Side-chain edits to a minibinder against a DsrE/DsrF-like protein

The surface covered by the binder consisted of a helix near the N terminus of the target, a DsrE/DsrF-like family protein from Alphaproteobacteria, together with the strand at its C terminus. Hydrophobic side chains on both elements were flanked by charged ones, notably arginines. All structures, and every gain, loss or unchanged result described here, were computed rather than measured.

Target sequence: MDVLLHITSPDAARIGASLGRALSEQGASWGCFLTNDGVKALVDPAFAVASKNAARVAVCEHSWDLHMAGLDCPVERGSQTVNSALMAEAGRVISL

Starting sequence of the 91-residue minibinder: GLPSIKLKGNSFIIQDKHKGKIIRMLISFPEDSEKDIELFAENLEETMEKIYKKFEEEGYDKEGKEITIELKKKDEILPLTVKLLEVEKLN

Backbone model:
Amino acid sequence: MDVLLHITSPDAARIGASLGRALSEQGASWGCFLTNDGVKALVDPAFAVASKNAARVAVCEHSWDLHMAGLDCPVERGSQTVNSALMAEAGRVISL
Amino acid sequence: GLPSIKLKGNSFIIQDKHKGKIIRMLISFPEDSEKDIELFAENLEETMEKIYKKFEEEGYDKEGKEITIELKKKDEILPLTVKLLEVEKLN
Repeated sequence: MDVLLHITSPDAARIGASLGRALSEQGASWGCFLTNDGVKALVDPAFAVASKNAARVAVCEHSWDLHMAGLDCPVERGSQTVNSALMAEAGRVISL
Repeated sequence: GLPSIKLKGNSFIIQDKHKGKIIRMLISFPEDSEKDIELFAENLEETMEKIYKKFEEEGYDKEGKEITIELKKKDEILPLTVKLLEVEKLN
């Protein structure tokens, strides 16, 4: 994986969508891990569209349950073990 | 650990692996602009090469060091400020 987007705030949804779209257009392998309030970015339409071309999209399962209770999670739910694995696999991590 | 910098639309943090080190840097644009983010993303590899070339010329020995680089694409010039936050040895 070339780039991991690490999203911790819902304010990053639009920026994350722009970055993800450009990375996909360049044929870069990218993924995303969303945590804390950043899990709310998944309901942003532009981010949801951009993330379809990501190699992997995962949310912190605790953050999803806390902020999005009662909603079906549209992506992989993971622990900090998943976050650590993604950060280790990625050549570059961009924090938003 | 993570910087306590509150991120805005005109800056973000990159953690990268380079020459056996983990390097954390803050990249800032002059304005909050999606166009500038898109231009940066479209030129990501070239931008990182320029950043590392500049740091190699000026040295990595000063955390807090700032540099400015320019990206050019067609008729556009994007100035970036890059601040070196941390350099850690990769084990």

In the starting model, the binder's first strand paired with the target strand through backbone hydrogen bonds, from binder Ile13 to target Ser95 and from binder Gln15 to target Val93. Binder Leu7, Phe12 and Ile14 covered target Ile94 and Leu96. The binder's first helix lay against the target helix, with Ile37 and Ala41 meeting target Leu19. Binder Glu34 formed a salt bridge with target Arg14, Glu38 with target Arg21, and both Asp16 and Glu45 with target Arg92. Each design was built on, and compared with, the best one so far, called the working design. All edits refer to binder residues.

With Ile13Val and Met48Trp, the binder's affinity for the target was predicted to fall. Val13, in the first strand, kept the backbone hydrogen bond to target Ser95, and Trp48, in the first helix, rested against target Arg92 as methionine had. The only contact lost was a backbone hydrogen bond between binder Glu42 and target Gln26. The bulky indole may have nudged the helix, but the two edits were not separated, and neither was kept.

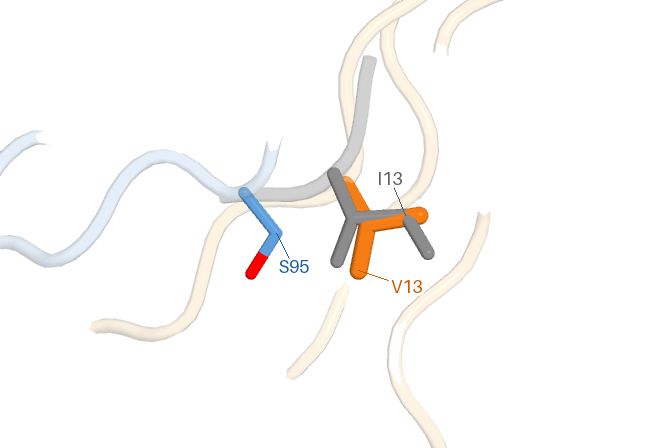
Ile13Val beside target Ser95, with the old side chain in gray, the new one in orange and the target in blue. Here and below, any dashes link polar atoms that lie close in one sampled model; the discussion ignores those that don't recur across predictions.

The Ile13Asp and Asp16Tyr variant was expected to bind less well and was dropped. Both edits lay in the pairing strand. Asp13 lost the backbone hydrogen bond to target Ser95, while Tyr16 gave up the salt bridge to target Arg92 and only grazed that residue and Val93. Binder Leu7, Phe12 and Ile14 each lost a packing contact, although Lys17, Phe40 and Leu44 gained contacts. Aspartate is a poor strand former and tyrosine has no charge to offer an arginine, so either could have loosened this edge.

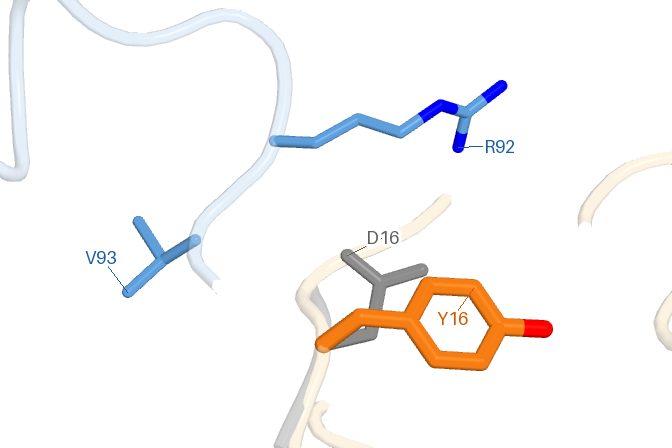
Asp16Tyr near target Arg92 and Val93, with the old binder laid onto the new pose.

In the Lys8Asn and Lys73Glu variant, modelled recognition of the target was essentially intact. Neither lysine had made a steady contact. Asn8, in a loop, brushed target Ile15, and binder Phe12 gained packing against the same residue, while Glu73 in the third strand made no lasting contact. These small additions brought no clear advantage, and the starting sequence remained the working design.

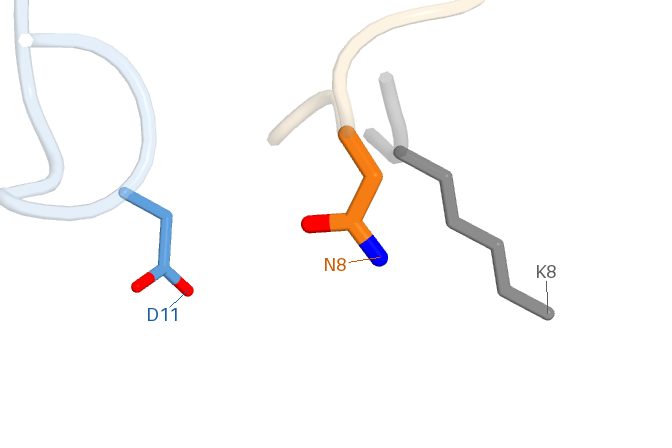
Lys8Asn, shown with target Asp11.

For Glu42Gln, the computed verdict was neutral. This position in the first helix shared a backbone hydrogen bond with target Gln26 both before and after the edit. Removing the negative charge while keeping the size of the side chain made little difference, which suggested that the carboxylate had contributed little. The edit was not retained.

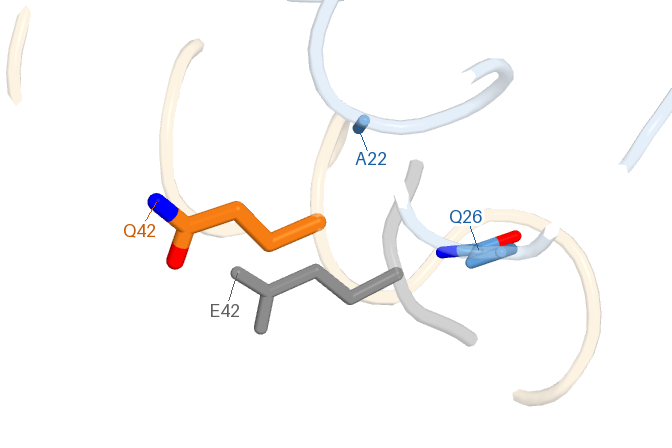
Glu42Gln beside target Ala22 and Gln26.

Compared with the working design, Glu34Trp with Glu45Arg came out negative for predicted binding. Both edits removed a salt bridge from the first helix. Trp34 lay against target Arg14 and Ile15 instead of pairing with the charge of Arg14. Arg45 made no steady contact, as might be expected of a positive side chain in a position that had faced target Arg92. The new aromatic packing apparently did not make up for the two ion pairs, and both edits were discarded.

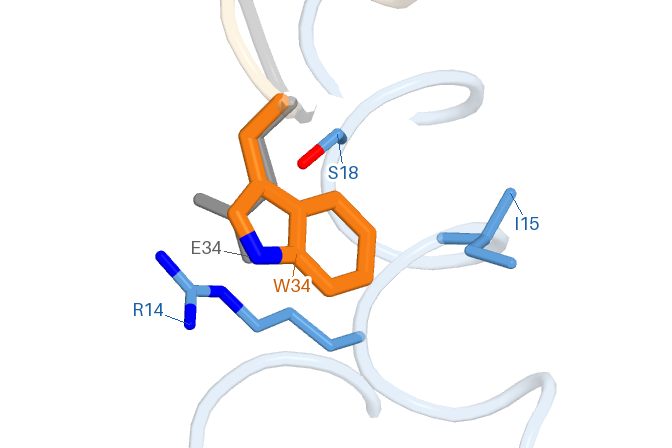
Glu34Trp with target Arg14, Ile15 and Ser18.

In the calculations, Glu45Asp was predicted to strengthen binding. Aspartate kept the salt bridge from the first helix to target Arg92, so the contacts alone did not explain the gain. One possibility is that the shorter side chain, with one fewer rotatable bond, held its carboxylate more firmly against the arginine. As the only edit it could be credited with the improvement, and this variant became the working design.

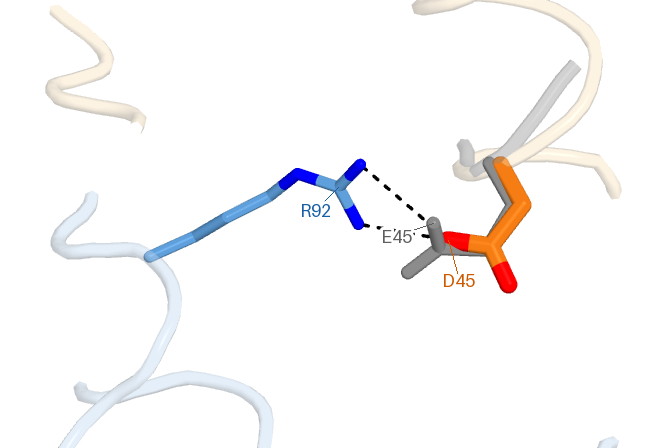
Glu45Asp beside target Arg92.

When the binder carried Asp16Glu and Glu34Gln, its expected affinity fell. Glu16 still formed the salt bridge to target Arg92, and Gln34 replaced the bridge to target Arg14 with hydrogen bonds to Arg14 and Ser18. The binder shifted on the target, losing the backbone hydrogen bonds to Ser95 and Val93 and the packing of binder Phe12 on target Ile94. New contacts from binder Phe12, Asp32 and Phe40 to the target helix did not compensate. The longer acid may have pushed the paired strands apart, although the lost charge at position 34 could also have contributed. The working design was unchanged.

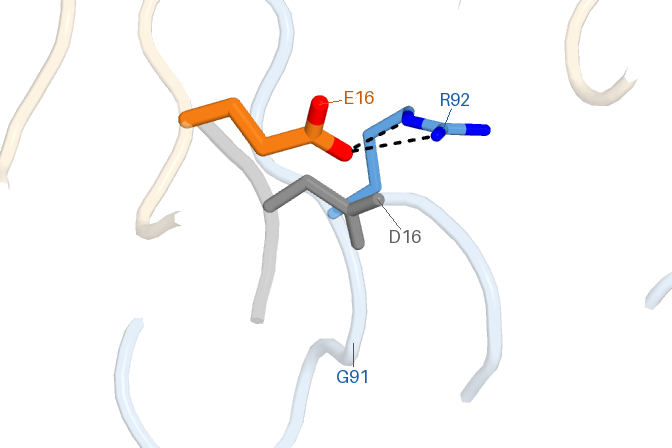
Asp16Glu near target Gly91 and Arg92.

The Ile14Leu and Glu42Lys variant was predicted to bind better and was kept. Leu14, in the pairing strand, packed against target Ile94 just as isoleucine had. Glu42 had made only marginal contact with target Gln26 in the working design, whereas Lys42 lay along Ala22 and Gln26 and formed a salt bridge with target Glu25. Binder Asp32 also gained a salt bridge to target Arg14, and binder Glu34 and Glu38 gained packing on Arg14 and Ala22, respectively. Lysine offers a long aliphatic stem and a charge complementary to Glu25, which neither glutamate nor glutamine could supply. That made it a plausible source of the gain, but it was not tested apart from Leu14. The new working design carried both edits along with Asp45.

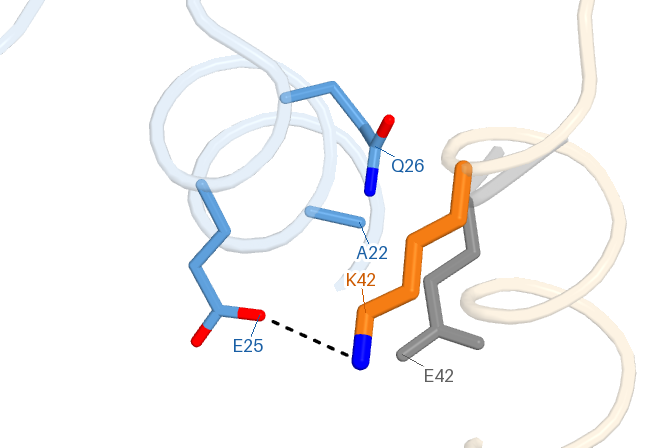
Glu42Lys with target Ala22, Glu25 and Gln26.

In the Tyr60Phe variant, predicted recognition of the target was about the same. This loop residue had no steady contact with the target in either form, so its hydroxyl group had no evident role at the interface. Tyrosine was retained.

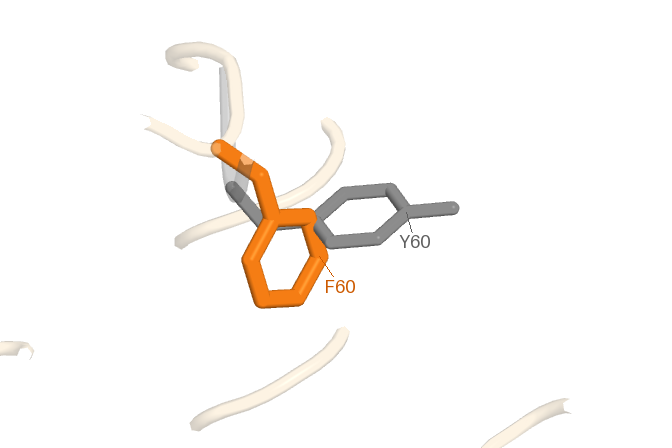
Tyr60Phe, with no target residue close enough to be drawn.

Thr47Ala and Glu76Ile together received a neutral verdict in the model. Position 47 belonged to the first helix but, unlike its neighbour Met48, did not engage the target, and neither did position 76 in the fourth strand. Alanine generally suits helices and isoleucine suits strands, yet no benefit to predicted binding emerged, and neither edit was carried forward.

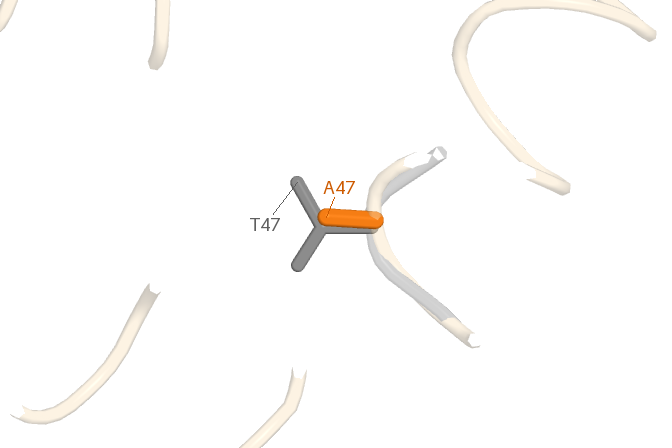
Thr47Ala, with no target residue near enough to show.

Against the working design, Lys74Gly was flat for computed binding. Neither lysine nor glycine in this loop held any contact with the target. Losing a charge and adding backbone flexibility there appeared to be tolerated, but the edit was not adopted.

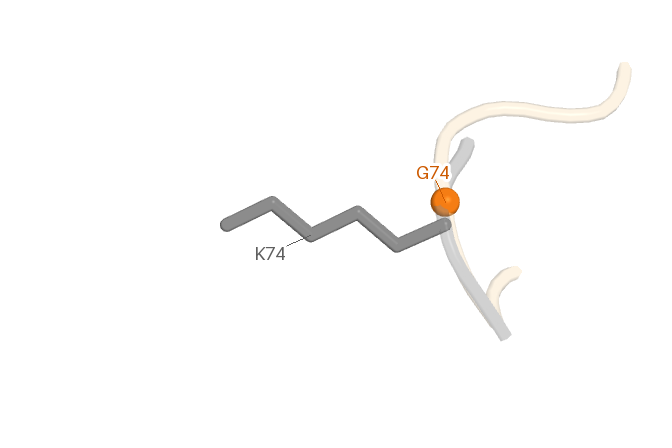
Lys74Gly, with no target residue within drawing distance.

The combination of Phe12Leu and Asp16Tyr was predicted to weaken binding greatly. In the pairing strand, Phe12 had spanned target Ile94 and Leu96, whereas the smaller leucine reached only Ile94. Tyr16 again forfeited the salt bridge to target Arg92 and made only glancing contact with it and Gly91. The target helix was affected too, as Arg14, Ala22 and Leu23 lost contacts with binder Asp32, Glu38 and Ala41. Both designs containing Tyr16 had fared worse, consistent with a need for aspartate there, though each included a second edit. This pair was rejected.

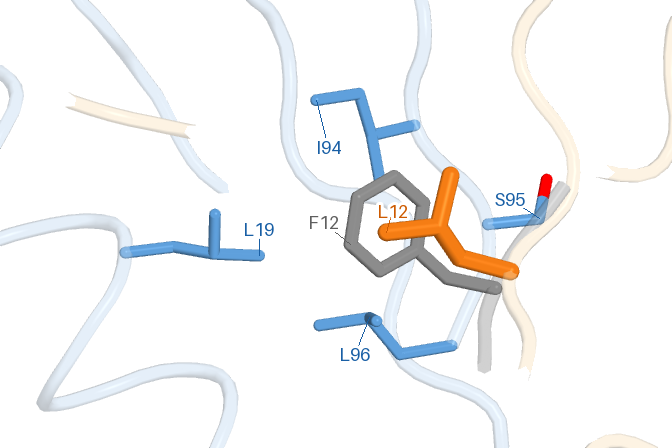
Phe12Leu with target Leu19, Ile94, Ser95 and Leu96.

With Ile23Val, the modelled affinity held steady. The residue sat in the binder's second strand and had no steady contact with the target before or after losing a methyl group. Elsewhere, binder Glu34 traded its packing on target Arg14 for a hydrogen bond to Ser18, with no apparent net effect. The working design kept isoleucine.

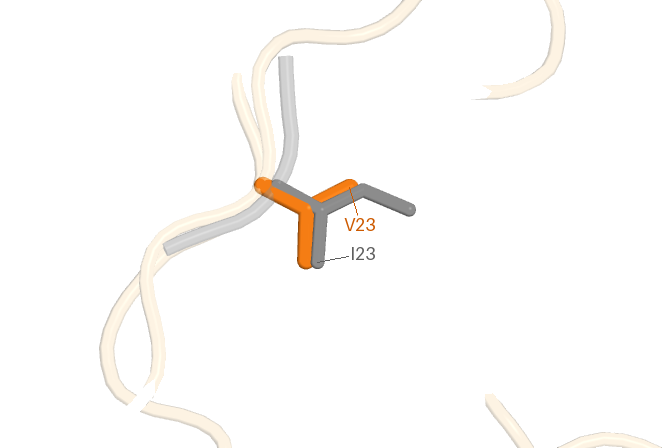
Ile23Val, with no target residue close enough to appear.

The Ser33Asp variant gave neither a gain nor a loss in predicted binding. Although this loop position lay between binder Asp32 and Glu34, both of which met target Arg14, neither serine nor aspartate made a steady contact. An extra acid near the arginine in this way was evidently not enough, and the edit was set aside.

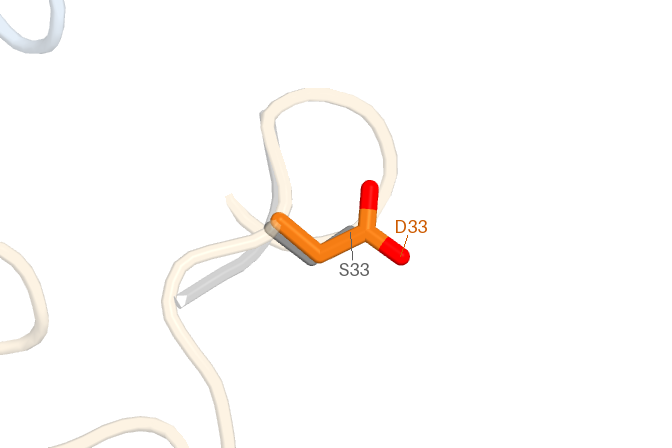
Ser33Asp, with no target residue in range to be drawn.

In the Leu7Val and Asp45Trp variant, computed recognition of the target was much poorer. Val7 preserved the loop's contact with target Leu96. Trp45 lost the salt bridge to target Arg92 and lay against target Asp2 and Ala28 instead. Along the same helix, binder Glu34, Glu38 and Ala41 lost packing on target Arg14, Ala22 and Leu23, although Ala41 gained a backbone hydrogen bond to Gln26. A large neutral ring replacing a small acid probably unseated the helix, in keeping with the earlier loss when Arg45 was present, but a contribution from Val7 could not be excluded. Neither edit was kept.

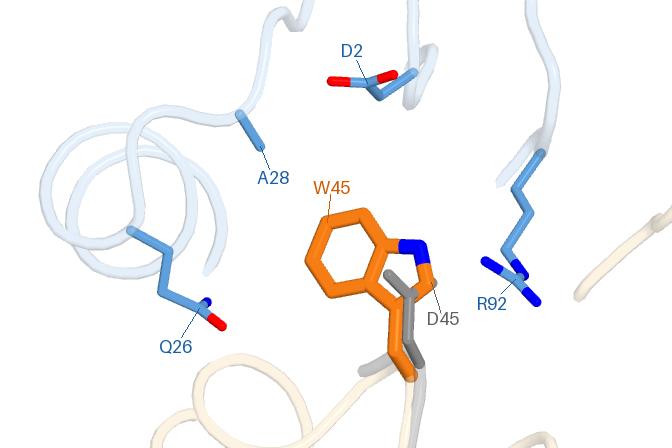
Asp45Trp with target Asp2, Gln26, Ala28 and Arg92.

For Lys8Leu with Glu34Lys, the predicted verdict was a loss. Leu8 gave up the loop's faint contact with target Ile15. Lys34 left target Arg14, packed against Ser18 and brought its positive charge close to target Arg21, while the salt bridge from binder Asp32 to Arg14 disappeared. Repulsion from this arginine-bearing end of the target helix was a likely cause, though the edits were not tested singly. The working design stood.

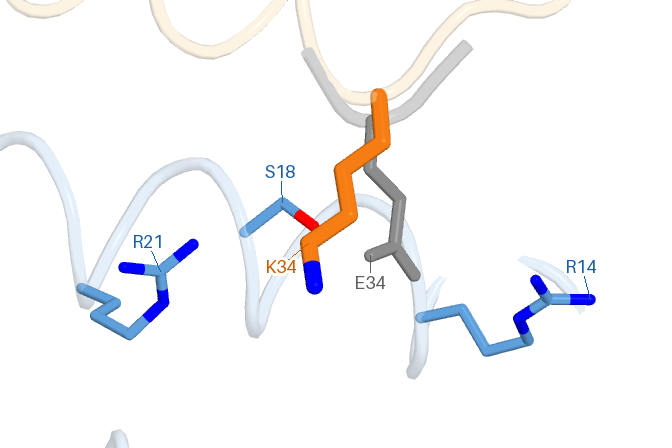
Glu34Lys with target Arg14, Ser18 and Arg21.

The best design overall carried Ile14Leu, Glu42Lys and Glu45Asp. It was predicted to bind far better than the starting design, and its interface was modelled with confidence.

Final sequence: GLPSIKLKGNSFILQDKHKGKIIRMLISFPEDSEKDIELFAKNLDETMEKIYKKFEEEGYDKEGKEITIELKKKDEILPLTVKLLEVEKLN

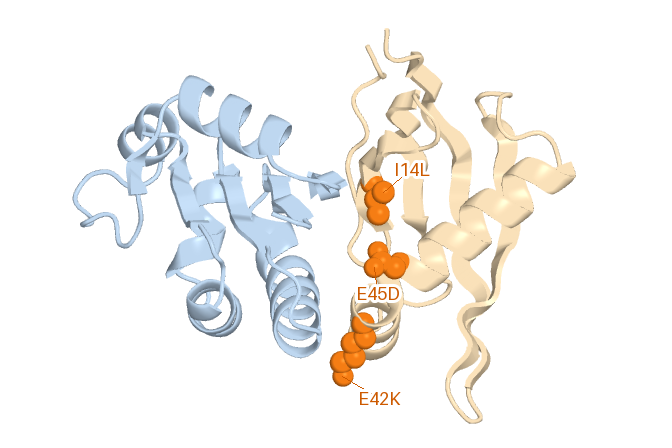
The final complex, with the target in pale blue, the binder in pale orange and the side chains that differ from the start as orange spheres.

Overall, the predictions favored a binder that paired its backbone with target Val93 and Ser95 through positions 15 and 13, and that covered target Ile94 and Leu96 with hydrophobic side chains at 7, 12 and 14, including phenylalanine at 12. Binder Ile37 and the small Ala41 supplied nonpolar packing on target Ile15, Leu19 and Leu23. Around this core, the favored charges complemented the target: short acids at 16 and 45 for Arg92, with Leu44 and Met48 packed alongside, acids at 32 and 34 near Arg14, glutamate at 38 for Arg21, and lysine at 42 for Glu25. The predictions argued against replacing the acids at 16, 34 or 45 with aromatic, neutral or positive side chains, and against changes that disturbed the strand pairing, although this evidence came from paired edits. Edits at positions without steady target contact left predicted binding essentially unchanged.